Sequence changes in a minibinder directed at an archease domain-containing protein

The target was an archease domain-containing protein from Syntrophotalea.

Target sequence: MGGKQKVRSLASATSEPAKRKGGNAAFRLLEHTADMGIEARASSCEELFVQAARGMLAVLAGQADSTAPPKKITLEVRAGDVEELLVVWLNELLYLIQSKGLWPRDIVLSGMQPDLLEARLTVAPLAGVPQREIKAVTYHHLLVSCFHGLWRGRVYLDL

Starting binder sequence: MEFEEAKEMLKERAKKELDKNNIEIEDELLDQVTEEILVSPVLTGNGEPINYYDYIKKVGGSDSEEAEKKVVRIIVSIVGDLLEEERNQ

The two are predicted to dock like this:
Amino acid sequence: MGGKQKVRSLASATSEPAKRKGGNAAFRLLEHTADMGIEARASSCEELFVQAARGMLAVLAGQADSTAPPKKITLEVRAGDVEELLVVWLNELLYLIQSKGLWPRDIVLSGMQPDLLEARLTVAPLAGVPQREIKAVTYHHLLVSCFHGLWRGRVYLDL
Amino acid sequence: MEFEEAKEMLKERAKKELDKNNIEIEDELLDQVTEEILVSPVLTGNGEPINYYDYIKKVGGSDSEEAEKKVVRIIVSIVGDLLEEERNQ
């Protein structure tokens, strides 16, 4: 927090950042005093939502039962805008995990619109109890944006 | 409210937030970021995306105020990303 930091150009923001290590999509966890945040980046909205889901799975730190046959399910999620859609999407996954005991192994999103998505999931029964419990995915400091072809998402979890 | 008026209002709000965080940005660059966010097609509208400016004009009231706060947060986030990218060079 010493002196001011200055931004001088958009050149780096207009370059193609997806050519760097780790591919086009990623997430990272944001630690807070009382909350856990997920920040995700991707080259498409579908991949952003997948990365946000992978972030939530990482917080839970659960495992699929490798001896059980996998099962395919389809979800259709609707909301009023893309930010609400992200929250509803993650809460639907949370319901599958914590209420139905199903761990997503594969997640494929399609038909993405700002107010609608279809998810095809490959799930298996949870193996044991996840390391953490999440009470809810919240609307606190919720953000979904796209700038120069890069999608960004930020969402916070009530633990 | 006309586009340029909305842009200047949101730009000034973002500038205040950036100043609180000791982040400095050229006025012309902040103007460009603000404009690009206002015209970006990210909000829901009956199966077709609309941009933030058109949404803010359309909805009014508390929904408009919430959208404005969101735009300010997005601008600040983008500027923070730009700062991070410059430090990595």

All structures and binding outcomes described here were predicted by computation, and none was measured in an assay.

(1) The first mutant combined p.Thr44Asp+p.Glu86Tyr, in binder strand 2 and helix 4. The starting design, which served as the running best, could not be placed reliably on the target, so neither original residue had assignable contacts. The mutant's predicted affinity, set against the running best, came out behind. Its placement was also uncertain, leaving no structural explanation.

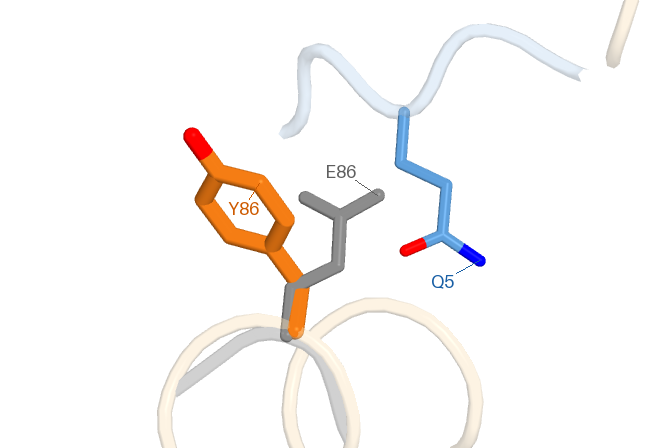
Close-up of p.Glu86Tyr near target Gln5, with the old binder laid onto the new pose, the old side chain gray, the new one orange and the target blue. Throughout, dashed lines are the polar contacts of just the one model drawn; the discussion ignores those that don't recur across predictions.

(2) The changes p.Ile25Val+p.Glu36Arg shortened a side chain in strand 1 and reversed a charge in helix 2, neither with a defined partner. Computed binding strength seemed lower than for the running best. No dependable binding mode emerged, and neither change could be singled out.

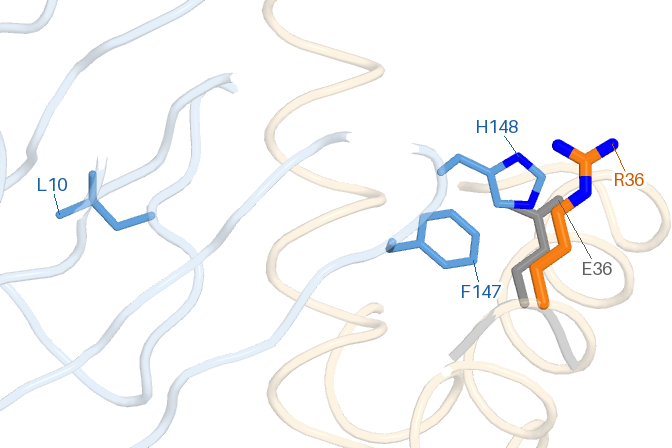
The p.Glu36Arg site with target Leu10, Phe147 and His148.

(3) In helix 4, p.Glu85Leu+p.Glu86Asp replaced adjacent glutamates whose contacts were likewise undefined. After these changes, the predicted affinity was about the same. The binder's position remained unresolved, and the starting design was retained.

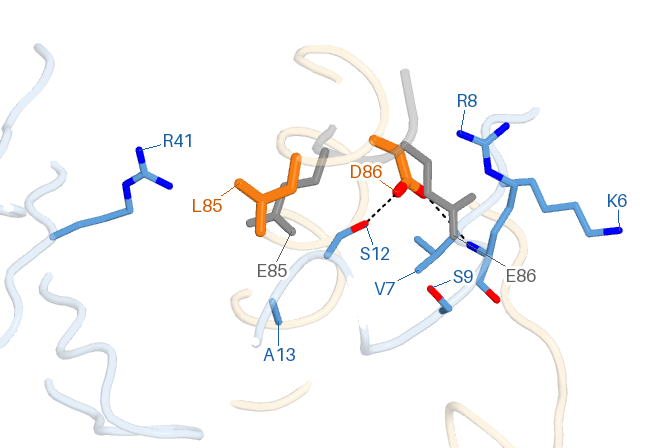
The changes p.Glu85Leu+p.Glu86Asp near target residues including Lys6, Val7, Arg8 and Arg41.

(4) The change p.Val33Ile enlarged a helix 2 residue that had no established partner. With it, the modelled affinity stayed roughly where it was. Ile33 lay against target Leu10, but this hydrophobic contact brought no evident advantage and the change was not kept.

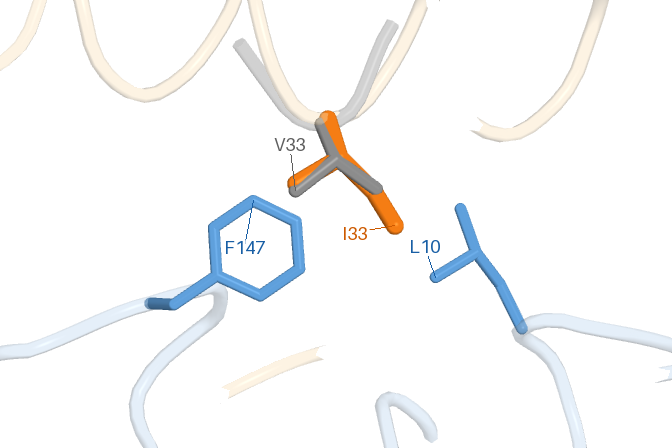
The p.Val33Ile site with target Leu10 and Phe147.

(5) The pair p.Leu43Tyr+p.Asp81Leu altered strand 2 and helix 4, again where contacts were undefined. Set against the running best, this mutant came out far ahead in predicted affinity and took its place. Binder Leu81 packed against target Leu143 and Arg152, whereas Tyr43 only grazed target Gly80, Asp81, Pro114 and Asp115. Leucine plausibly suited the target's leucine and the aliphatic stem of its arginine better than a carboxylate did, although the two changes were not separated.

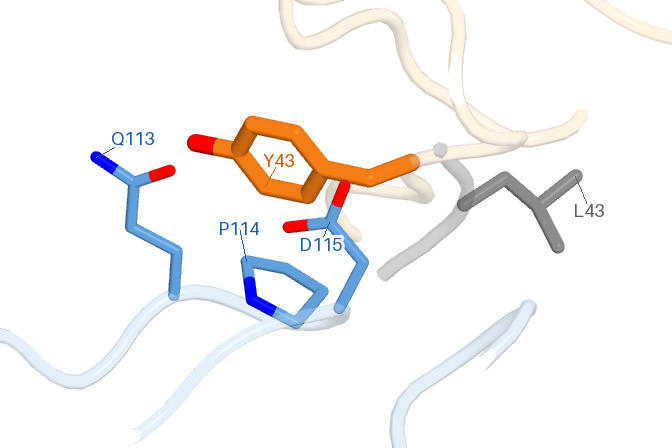
The p.Leu43Tyr site with target Gln113, Pro114 and Asp115, the old binder superposed on the new pose.

(6) In helix 4, p.Leu82Met replaced a leucine that rested on target Leu10 and Phe147. Predicted binding seemed weaker than for the running best. Met82 touched target Val7 and Leu10 but not Phe147, and binder Leu29 lost its contact with target Val7. Branched leucine probably fitted this patch better than flexible methionine.

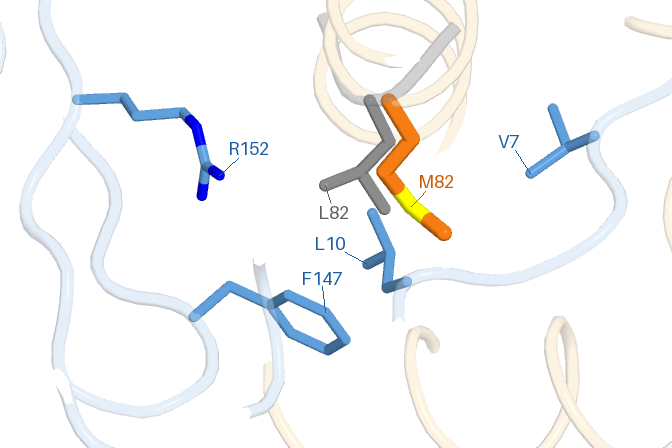
The p.Leu82Met site with target Val7, Leu10, Phe147 and Arg152.

(7) In strand 2, p.Tyr43Leu+p.Thr44Glu replaced the tyrosine that brushed the target loops around Asp81 and Pro114, together with a threonine lacking a stable contact. After these changes, the expected affinity was lower. Leu43 packed against target Pro114 and Asp115, while Glu44 found no lasting partner. An added negative charge near acidic target loops may have been unfavorable, but loss of the tyrosine could also have mattered.

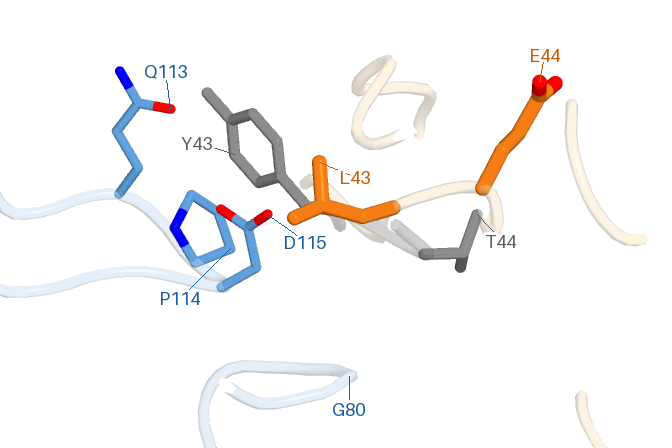
The changes p.Tyr43Leu+p.Thr44Glu with target Gly80, Gln113, Pro114 and Asp115.

(8) The change p.Leu83Ile affected a helix 4 residue lying against target Gln5, Lys6 and Val7. With it, the predicted affinity rose, and the mutant became the running best. Ile83 made no persistent target contact in this model, so the contacts did not explain the gain.

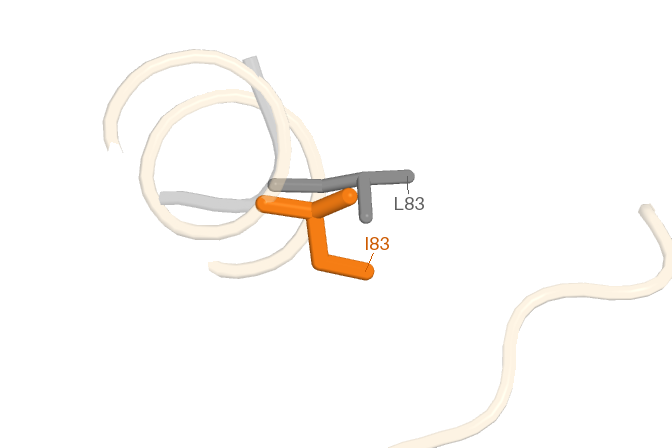
The p.Leu83Ile site, the old binder superposed on the new pose, with no target residue close enough to draw.

(9) The changes p.Glu2Tyr+p.Val39Gln fell in the N-terminal loop and helix 2, where neither residue consistently touched the target. The computed affinity came out behind that of the running best. The new residues also lacked steady contacts, but the binder shifted. Tyr43 gained packing against target Asp115, while Thr44 lost a hydrogen bond to that aspartate and Val42 lost its backbone hydrogen bond with target Val82. The cost therefore appeared to be indirect.

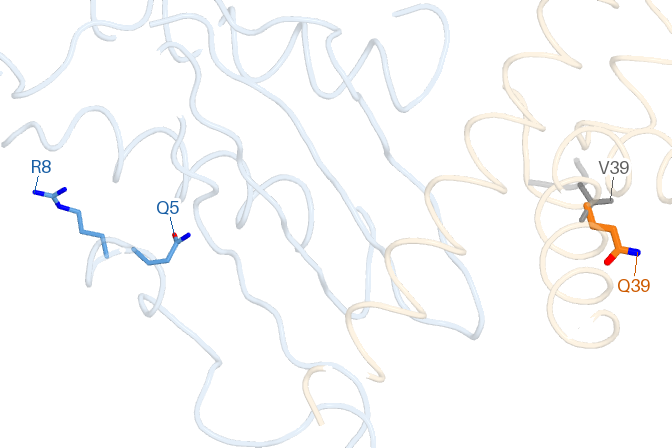
The p.Val39Gln site with target Gln5 and Arg8.

(10) In strand 2, p.Val42Ser replaced a valine that both packed against target Val82 and shared a backbone hydrogen bond with it. Modelled binding strength seemed lower than for the running best. Ser42 kept neither interaction and only skimmed target Pro114. A new hydrogen bond from binder Glu36 to target His148, and packing of binder Glu86 against target Val7, apparently did not compensate.

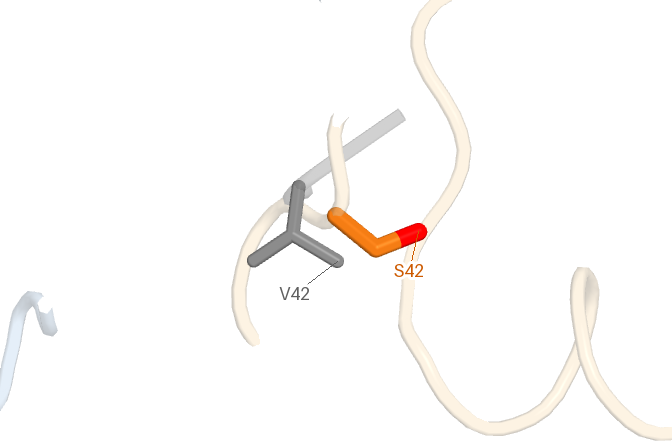
The p.Val42Ser site, the old binder superposed on the new pose, with no target residue within drawing range.

(11) The change p.Val33Ile was made in the current background, where Val33 of helix 2 contacted target Phe147. After it, the predicted affinity was far lower. Ile33 still met that ring, but binder Gln32 lost its packing against target Phe147 and its hydrogen bond to target His148, and binder Val42 lost its backbone bond with target Val82. Extra bulk that was neutral in the poorly placed starting design may have disturbed an established fit.

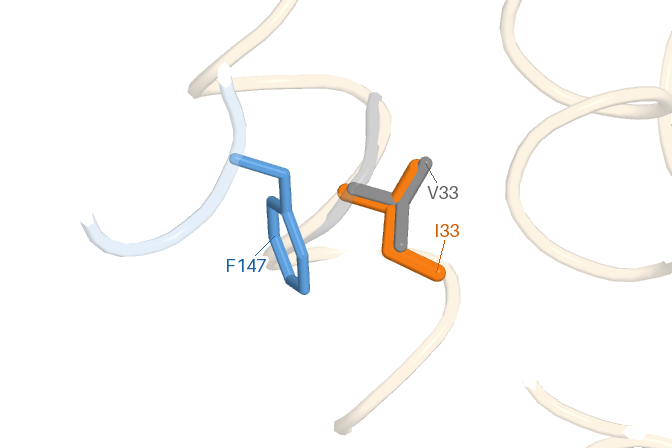
The p.Val33Ile site with target Phe147, the old binder superposed on the new pose.

(12) The pair p.Glu36Val+p.Tyr53Phe altered helices 2 and 3. Glu36 had lain against target Phe147 and hydrogen-bonded to the backbone of target His148, whereas Tyr53 had no regular target partner. With these changes, the expected affinity fell sharply, and the binder could no longer be placed reliably. Valine's inability to form the side-chain hydrogen bond offered one explanation, though an effect of Phe53 on the fold was not excluded.

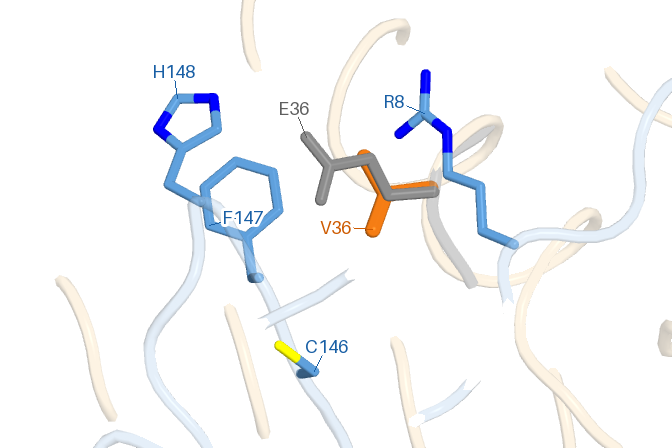
The p.Glu36Val site with target Arg8, Cys146, Phe147 and His148, the mutant superposed on the earlier pose.

(13) The changes p.Glu26Asp+p.Val42Ser shortened a loop residue without stable target contacts and replaced the strand 2 valine paired with target Val82. The predicted affinity, set against the running best, came out far ahead, and both changes were carried forward. Asp26 lightly touched target Val7, and Ser42 kept the backbone bond with target Val82. Binder Glu36 gained a hydrogen bond to target His148 and binder Pro49 settled against target Gln113 and Pro114, while binder Gln32 released target Phe147 and His148. Because Ser42 alone had been unfavorable, the gain presumably required Asp26, either by itself or in concert with the serine.

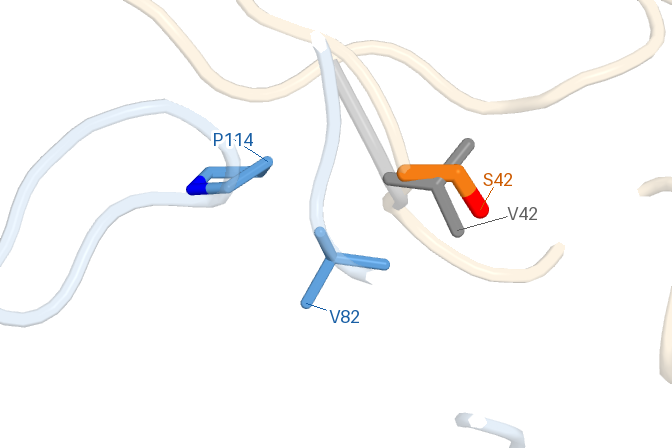
The p.Val42Ser site with target Val82 and Pro114, the old binder superposed on the new pose.

(14) In p.Asn22Glu+p.Ser42Leu, the replaced loop asparagine had packed against target Lys4 and formed a backbone hydrogen bond with target Gln5, while the serine had bonded to target Val82. Computed binding strength seemed far lower than for the running best. Glu22 had no steady contact, and binder Pro49 lost target Gln113. Leu42 kept the backbone bond and packed against target Val82 and Trp151, binder Leu29 reached target Phe147, and binder Lys70 formed a salt bridge with target Glu83. Detachment at position 22 may have outweighed these additions, although the mutant did not isolate it.

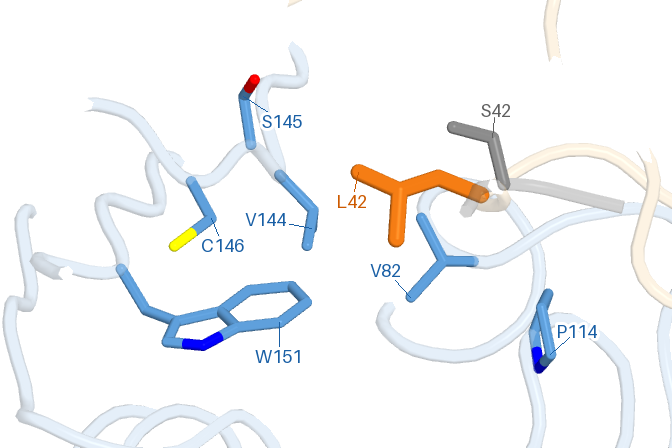
The p.Ser42Leu site with target residues including Val82, Pro114 and Trp151.

(15) The changes p.Asp26Thr+p.Pro49Leu replaced the loop aspartate that grazed target Val7 and the strand 3 proline that rested on target Gln113 and Pro114. After them, the modelled affinity was much lower. Thr26 had no consistent partner, and Leu49 retained only target Pro114. The binder shifted, separating its Thr44 from target Asp115 and its Ile74 from target Glu83. Loss of either the proline's rigidity or the aspartate's charge could have been responsible.

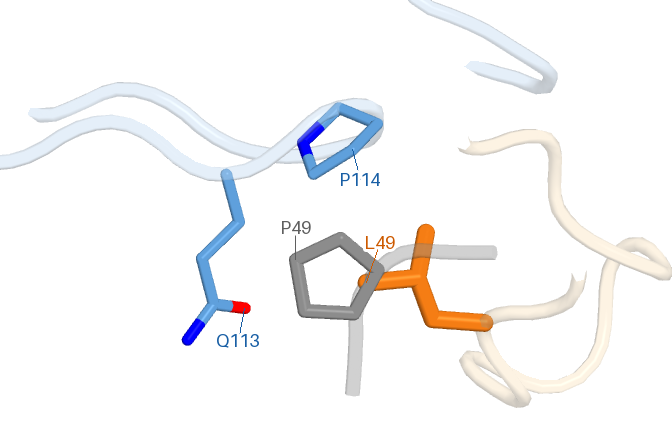
The p.Pro49Leu site with target Gln113 and Pro114.

(16) The single change p.Asn22Phe put an aromatic ring in place of the loop asparagine that engaged target Lys4 and Gln5. With it, the predicted affinity fell steeply. Phe22, like Glu22, held no stable target contact. Since the lost hydrogen bond ran between backbones, asparagine may have supported a loop conformation that neither replacement favored.

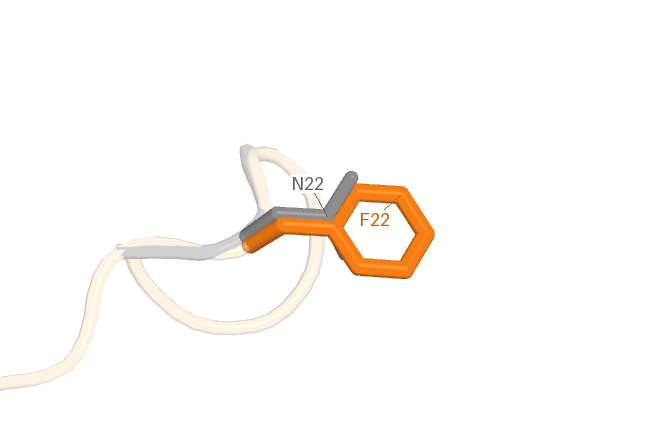
The p.Asn22Phe site, the old binder superposed on the new pose, with no target residue near enough to show.

The best design overall was mutant 13, which carried p.Glu26Asp+p.Val42Ser+p.Leu43Tyr+p.Asp81Leu+p.Leu83Ile. It had a confidently modelled interface and was predicted to bind far better than the starting design.

Final binder sequence: MEFEEAKEMLKERAKKELDKNNIEIDDELLDQVTEEILVSPSYTGNGEPINYYDYIKKVGGSDSEEAEKKVVRIIVSIVGLLIEEERNQ

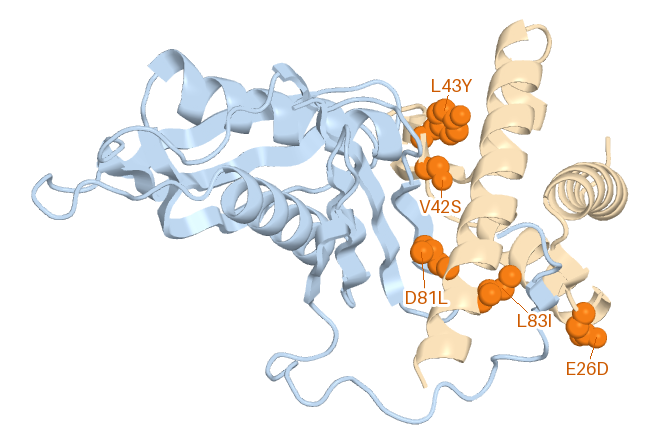
The whole final complex, with the target pale blue, the binder pale orange and side chains differing from the start as orange spheres.

Overall, the predictions favored aliphatic side chains over the target's strand surface. Binder Ile74, Ile78 and Leu82 in helix 4, with Val33 in helix 2, together covered target Leu10, Leu143, Ser145 and Phe147. In the final model, Leu81 lay against target Glu39 and Arg152, and Ile25 and Ile83 met target Val7. Complementary charges accompanied this packing: binder Lys70, Arg73, Glu84 and Glu85 formed salt bridges with target Asp81, Glu83, Arg28 and Arg152, respectively, and binder Ser77 hydrogen-bonded to target Arg154.

The predictions also favored keeping the polar anchors. Binder Asn22 and Glu24 paired with the target backbone at Gln5 and Val7, and Glu36 hydrogen-bonded to target His148. Ser42, favored only alongside Asp26, bonded through its backbone to target Val82, while Tyr43, Thr44 and Pro49 met target Asp81, Asp115 and Pro114, respectively. The models disfavored phenylalanine at binder position 22, methionine at 82 and, once the interface had formed, isoleucine at 33. Less directly, the paired changes argued against an acidic residue at 22 or 44 and against replacing Glu36 or Pro49.